# Side-chain edits in a minibinder against an archaeal FeoA-like protein

The target is a ferrous iron transporter FeoA-like domain-containing protein from unclassified Candidatus Bathyarchaeota.

Target sequence: MTNLSDESEEILERLWIIGKEKEEICTLKKLDLTENDDGLKELQNLKLINLKVGKLELTTTGLKEATNVIRRHRLAERLLTDIIDASKDFLEEAACKFEHGLRRGVDDNICVLLGHPRLCPHGKPIPRGKCCLDEIHQTPGIISKLSGMIAGQEGDVAHLQTKDSKKLQRMISMGILPGTRIKMIQTFPTYVFQLELSQVAVDKEIADEIYLRLINSRASKIEKKKGIWMPGRHRFRRGLR

Starting binder sequence: MSDVDFESEYGKTKIYYIRSNPEIRRFLRRQKRIAREEIERRERDPDPDEEKLERWRRNLRRLLFILQ

Structure prediction before any mutation:
């Protein structure tokens, strides 16, 4: 989580748009700033920008931070547009505060929710994040049902395909959500898999309704789970709702 | 391509995901507060733009539905 002031994040956003996206030289005059601006001073003190003879440049770390600000802003716009059908007026009136209301990491949750959108509502690219890496790297992602996994395979939940709202609520209450990493432990007599720090057991009917993007299973040796399958770690009590 | 049909199974899944994610709910509650404040400001205008005001009210109604 970044501790940047709202003013500093606005400067980073403007620098990214002018310098990175438009590929133009950014000056204090163009930003209507002086060297005494508090946000500018904060960014210099954190070594996120360089100021030379009135010209502003992002440092390597500054580019990373500015890219995250842009990503948060554009994902927030996408969310509001897609989920509440936000009007242009709503987006324009609220836009200056979007990124300040999102913490690092929540942008990835929004990205997963929306299906890794590539464009914001204004047609601008949304910078890719950690949750998008498999799509970017073009490693062949095999989409598989949970029921099609073998022991030792890992995958990230891609989507849930069920028409039964009670089953959907149960899956969500167990923590089976888009973007969650799971590792298959056993497939007989029931499907048992590691879900973060818990082990979860489901029958074939449920396993047939969960789709995952498989990843390479060879890496699990170092990540050996400390979790042991335990009766009762299953979330059956929450499923009563 | 982005309008959510809340009555479809796909839309129901998105609503459940949002409701189970505290940080997304927190963000949307903030947007709800912003919408209420803007609606109140526009309602105090002696000659408001009724079309804009109704669009803001619609956005608030959708936020309330999602956040219930």
């Amino acid at each position: 989580m970044t501790n940047l002031s709202d003013e500093s994040e606005e400067i980073l956003e403007r620098l990214w748009i002018i310098g990175k996206e438009k590929e133009e030289i950014c000056t204090l005059k163009k930003l209507d700033l002086t060297e005494n601006d508090d946000g500018l001073k904060e960014l210099q003190n954190l070594k996120l920008i360089n100021l030379k003879v009135g010209k502003l440049e992002l440092t390597t770390t500054g580019l990373k931070e500015a890219t995250n600000v842009i990503r948060r802003h554009r994902l927030a716009e996408r969310l509001l547009t897609d989920i509440i059908d936000a009007s242009k007026d709503f987006l324009e009136e609220a836009a200056c505060k979007f990124e300040h209301g999102l913490r690092r990491g929540v942008d990835d949750n929004i990205c997963v929710l929306l299906g890794h959108p590539r464009l914001c509502p204004h047609g601008k690219p949304i910078p890719r994040g950690k949750c998008c890496l498999d799509e970017i790297h073009q490693t062949p992602g095999i989409i598989s049902k949970l029921s099609g996994m073998i022991a030792g395979q890992e995958g990230d939940v891609a989507h849930l395909q069920t028409k039964d709202s009670k089953k959907l609520q149960r899956m969500i209450s167990m923590g089976i959500l888009p973007g969650t990493r799971i590792k298959m432990i056993q497939t007989f007599p029931t499907y048992v898999f590691q879900l973060e720090l818990s082990q979860v057991a489901v029958d074939k009917e449920i396993a047939d309704e969960i789709y995952l993007r498989l990843i390479n299973s060879r890496a699990s040796k170092i990540e050996k789970k400390k979790g042991i399958w335990m009766p009762g770690r299953h979330r059956f009590r929450r499923g009563l709702r | 391509m982005s309008d959510v049909d809340f009555e479809s199974e796909y839309g129901k899944t998105k609503i459940y995901y949002i409701r189970s994610n505290p940080e997304i709910r927190r963000f949307l509650r903030r947007q709800k507060r912003i919408a209420r404040e803007e609606i109140e400001r526009r309602e105090r205008d002696p000659d408001p733009d009724e079309e804009k005001l109704e669009r803001w009210r619609r956005n608030l109604r959708r936020l309330l539905f999602i956040l219930q």

All structures and effects on binding described here are computed, and none has been tested experimentally.

## The N-terminal loop and the flanks of the interface

The first mutant is D3->N/T13->S. Binder D3 lies near the like charge of target D85, and binder T13 rests on target L168. Predicted affinity rises, and this mutant becomes the running best. N3 hydrogen-bonds to D85, while S13 has no lasting contact. Relief of charge repulsion is a plausible cause, although the edits are not tested separately.

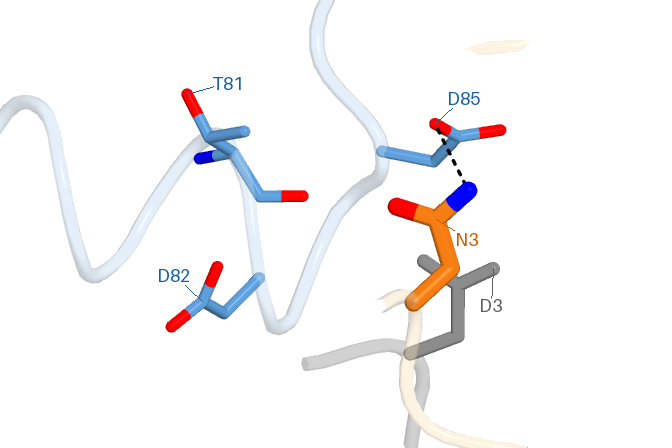
D3->N near target T81, D82 and D85, with the old side chain gray, the new one orange and target residues blue. Only one of the repeated predictions is pictured each time, with dashes for its possible hydrogen bonds; the text counts only contacts that most of the models share.

Y16->D/E23->W replaces a binder tyrosine lying against target I172 and a glutamate that pairs with target R103 and touches V106. The calculation strongly disfavors the pair and finds no reliable binding mode. A carboxylate may suit the nonpolar I172 poorly, or tryptophan may be too bulky beside V106.

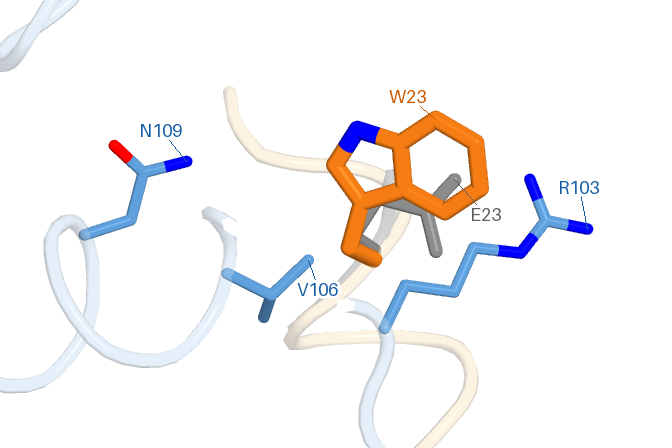
E23->W placed on the earlier design's pose, with target R103, V106 and N109.

In E9->R/R55->K, binder E9 only grazes target K163, whereas binder R55 contacts target S87 and forms a salt bridge with D89. Predicted affinity falls. R9 finds no stable partner, K55 keeps S87 but loses the salt bridge, and the binder's N-terminal loop gives up its hydrogen bonds to target D82 and D85. Lysine may reach D89 less well than arginine does.

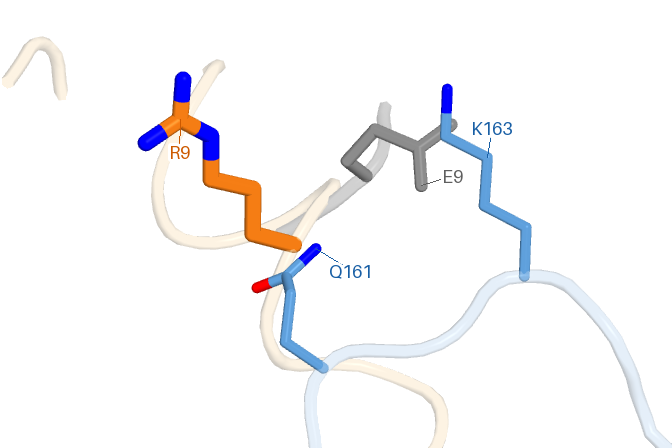
E9->R with target Q161 and K163.

N3->D/N59->S alters two polar binder residues. N3 hydrogen-bonds to target D85, while N59 hydrogen-bonds to S87 and the D85 backbone and sits against A86 and F90. This mutant is predicted to be damaging. D3 brings back the like-charge pairing, and S59, apparently too short for the asparagine's hydrogen bonds, merely brushes the target loop. Either loss could account for the result.

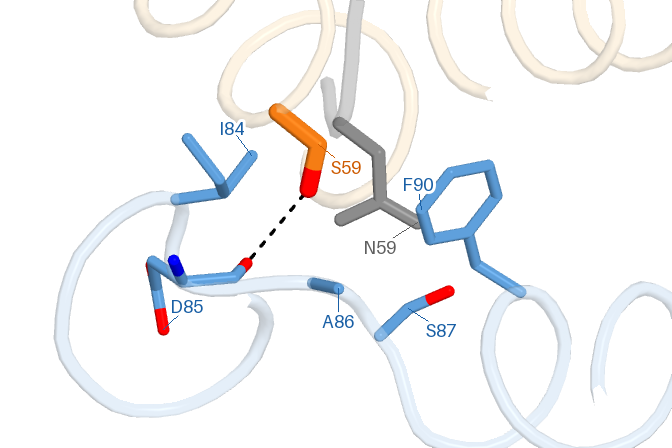
N59->S with target I84, D85, A86, S87 and F90.

## The central face and its edges

Y16->L/F27->N removes two binder aromatics. Y16 touches target I172, and F27 nestles among target A76, L79, L80, F98 and L102. Predicted affinity drops. The binder shifts, L16 has no persistent contact, and N27 retains only L102. A small polar amide is probably a poor replacement for a ring in this hydrophobic pocket.

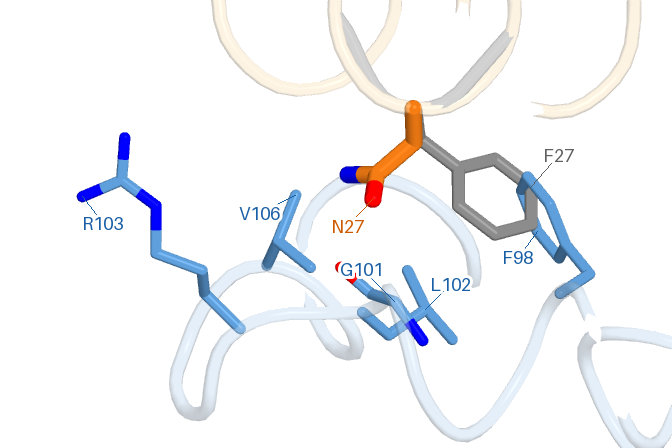
F27->N with target F98, G101, L102, R103 and V106, the old binder overlaid on the new pose.

The next mutant is L28->Y/W56->S. Binder L28 lies at the fringe of target L79 and L80, and binder W56 covers target D89, F90 and E93. The pair is predicted to be severely damaging, and no dependable complex is obtained. Serine cannot cover the surface that an indole does, and tyrosine may also crowd position 28.

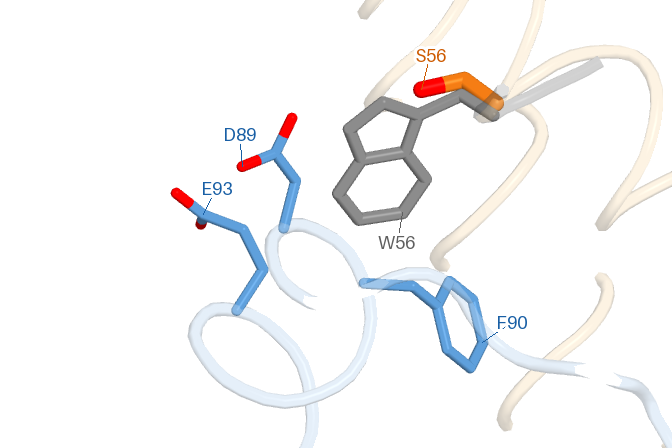
W56->S placed on the earlier design's pose, with target D89, F90 and E93.

S2->Y/N3->H changes binder S2, in marginal contact with target T81 and D82, and N3, the hydrogen-bond partner of target D85. The edits are predicted to be tolerated, with no clear gain, so the running best stands. Y2 remains peripheral, and H3 touches D85 without the hydrogen bond. Avoiding a negative charge at position 3 may matter more than making that bond.

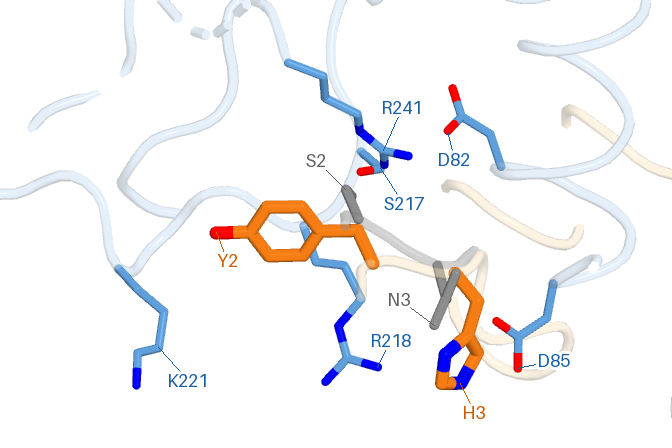
S2->Y/N3->H with target D82, D85, S217, R218, K221 and R241, the old binder overlaid on the new pose.

In E23->G/L63->F, binder E23 forms a salt bridge with target R103 and contacts V106, while binder L63 touches only target I84. The calculation favors this mutant, and both edits are carried forward. G23 loses the salt bridge, but F63 reaches L80 and F90 as well as I84. Fuller coverage of this hydrophobic patch likely outweighs the lost ion pair, though glycine may contribute too.

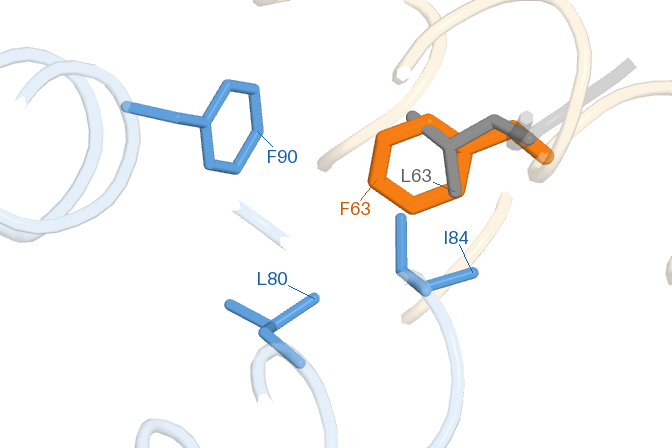
L63->F with target L80, I84 and F90.

I18->Q/E38->M replaces a binder isoleucine that leans on target L113 and a glutamate close to the like-charged target E93. Predicted affinity falls sharply, and the binder has no well-defined placement. Removing repulsion would ordinarily help, so suspicion falls on the polar glutamine beside L113, which could also disturb the binder's own packing.

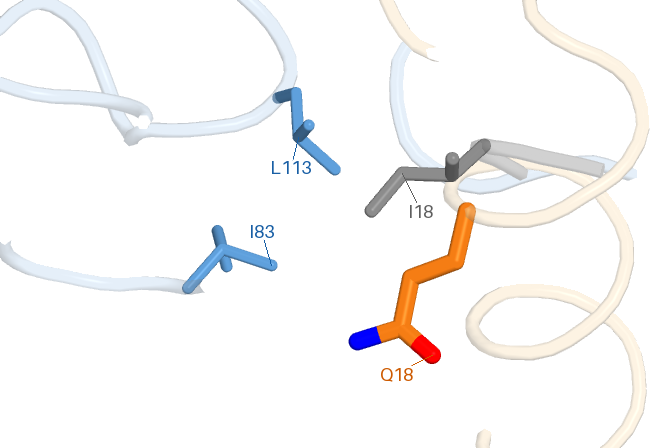
I18->Q placed on the earlier design's pose, with target I83 and L113.

For E9->L/I24->S, the original contacts are binder E9 with target Q161 and T162, and binder I24 with target N109 and I110. The mutant is heavily disfavored by the calculation, which yields no convincing pose. Serine would leave the nonpolar surface of I110 poorly covered, although a cost from L9 cannot be excluded.

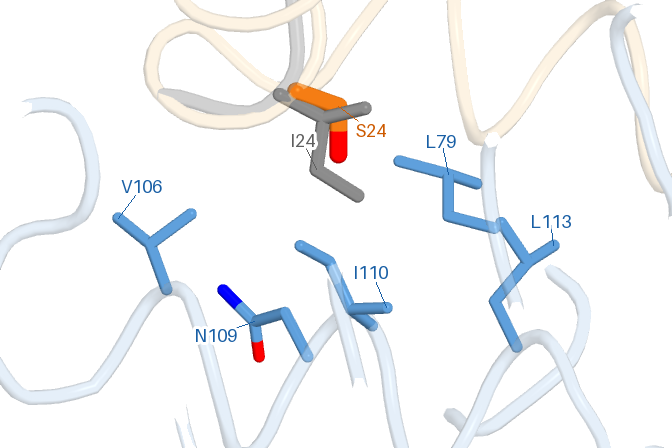
I24->S placed on the earlier design's pose, with target L79, V106, N109, I110 and L113.

Y17->F/F27->T edits binder Y17, which hydrogen-bonds to the target N109 backbone and contacts L113 and P178, together with F27 in the pocket around target L79 and F98. A large fall in affinity is predicted. The pose moves, F17 touches V112 and L113 but lacks the hydroxyl for the hydrogen bond, and T27 scarcely reaches L102 and V106. As with N27, an emptied pocket is a likely cause, perhaps compounded here by the lost bond.

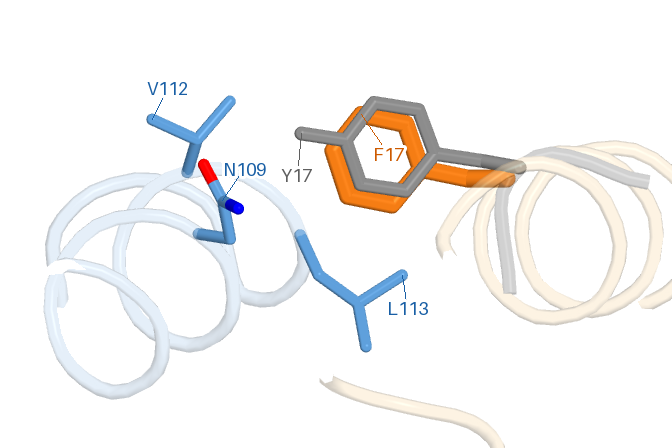
Y17->F with target N109, V112 and L113, the old binder overlaid on the new pose.

In I24->Y/R55->N, binder I24 sits against target N109 and I110, and binder R55 touches target S87 and pairs with D89. These edits are predicted to be highly damaging, leaving no trustworthy model of the complex. Tyrosine may overfill a site that serine would underfill, and neutral asparagine cannot form the D89 salt bridge. Their separate effects are unresolved.

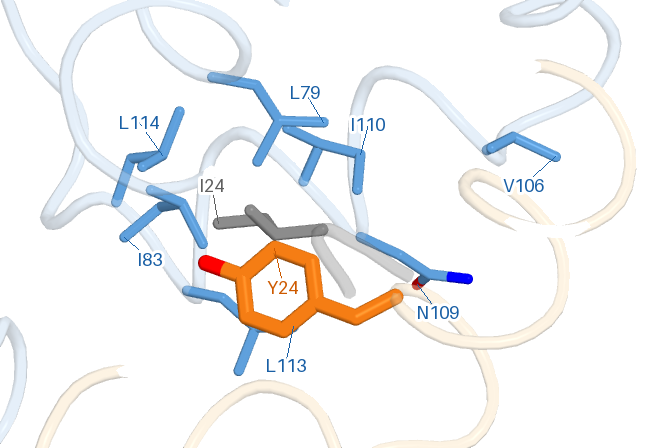
I24->Y with target L79, I83, V106, N109, I110, L113 and L114.

## Around target I83 to E93

V4->I/F6->Y lies in the binder's N-terminal loop. V4 touches target I83 and shares a backbone hydrogen bond with D82, while F6 just reaches I83. The pair is predicted to be advantageous and joins the running best. I4 keeps the I83 contact, and Y6 hydrogen-bonds to the I83 backbone. Binder K14 also meets I83, and binder K52 gains a salt bridge with target E93. The added hydroxyl may help seat the loop, even though the bond to D82 and the contacts of N3 with D85 disappear.

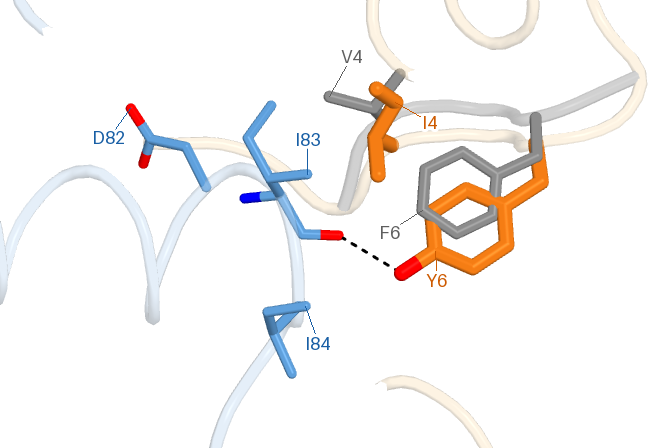
V4->I/F6->Y with target D82, I83 and I84, the old binder overlaid on the new pose.

Q31->V/R62->Y replaces binder Q31, which contacts target F98, and binder R62, which lies on target I84 and hydrogen-bonds to its backbone. Predicted affinity falls steeply. V31 actually extends its contacts to L80 and F90, and Y62 touches I84 and D85. However, the hydrogen bond from position 62 is gone, as is that from binder R58 to the D85 backbone. The extra nonpolar contact may not compensate for losing these bonds.

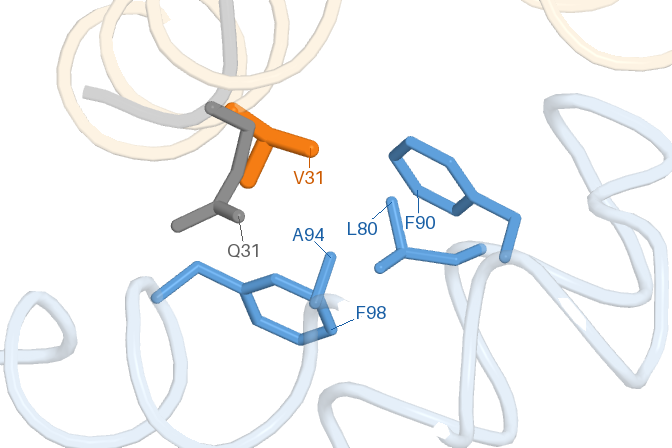
Q31->V with target L80, F90, A94 and F98.

In K52->R/W56->F, binder K52 touches target D89 and pairs with E93, and binder W56 spans target D89, F90 and E93. Predicted affinity is essentially unchanged, and the edits are not kept. R52 forms salt bridges with both acids, while binder R42 loses its bridge to E93. F56 contacts the same residues as tryptophan, suggesting that a smaller aromatic ring can suffice.

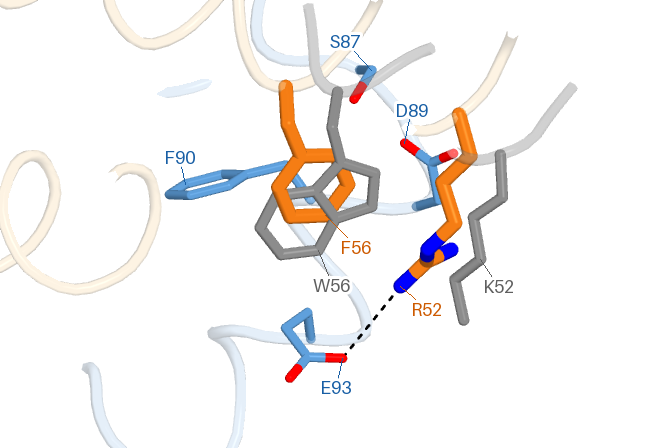
K52->R/W56->F with target S87, D89, F90 and E93.

Y16->N/R58->Y changes binder Y16, against target I172, and binder R58, which engages target D85 through a salt bridge and a hydrogen bond to its backbone. The calculation neither favors nor disfavors the mutant, and the running best is retained. N16 makes no sustained contact, while Y58 lies against D85 and hydrogen-bonds to it. Both the I172 contact and this salt bridge seem replaceable, although new contacts from binder E9 and Y10 may mask a cost.

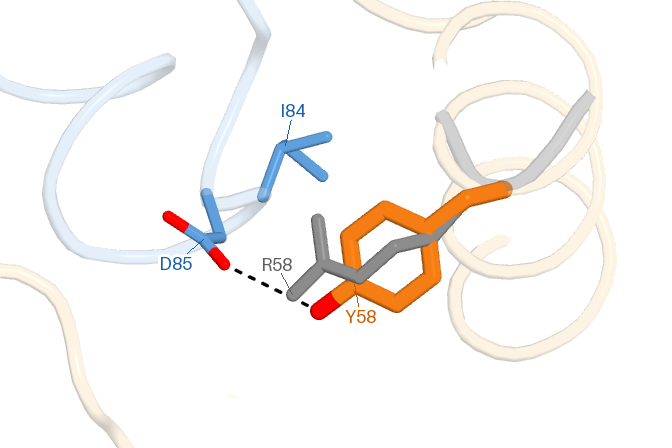
R58->Y with target I84 and D85, the old binder overlaid on the new pose.

## The assembled interface

The best design overall combines D3->N/V4->I/F6->Y/T13->S/E23->G/L63->F. Its predicted affinity is far above that of the starting binder, and its interface is modeled with confidence.

Final binder sequence: MSNIDYESEYGKSKIYYIRSNPGIRRFLRRQKRIAREEIERRERDPDPDEEKLERWRRNLRRFLFILQ

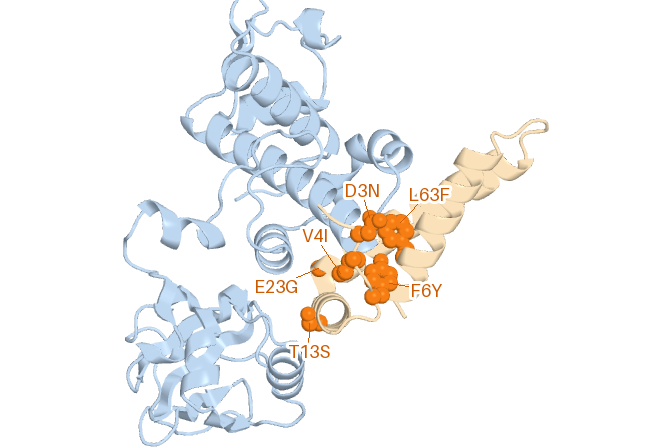
The final complex, with the target pale blue, the binder pale orange and side chains that differ from the start as orange spheres.

Because edits come in pairs, the preferences at single positions are inferences. The predictions chiefly favor close hydrophobic coverage of the target's helices. Binder F27 fills the pocket of target A76, L79, L80, F98 and L102, F63 covers target L80, I84 and F90, and either tryptophan or phenylalanine at 56 lies over target F90. Binder I18 and I24 supply medium-sized aliphatic side chains against target L113 and I110.

Around this core, the calculation favors designs with hydrogen bonds to the target backbone: binder Y6 to I83, Y17 to N109, R62 to I84 and N59 to S87. Beside the target's acidic D85, D89 and E93, it prefers a neutral residue at binder position 3 and arginine at 55, and accepts lysine or arginine at 52. The contacts of binder positions 13, 16 and 23 appear less important.

The predictions argue against small polar residues at binder positions 27 and 56, glutamine at 18, a much smaller or larger side chain at 24, aspartate at 3, and trading hydrogen bonds to the target's I84–S87 stretch for nonpolar contact alone.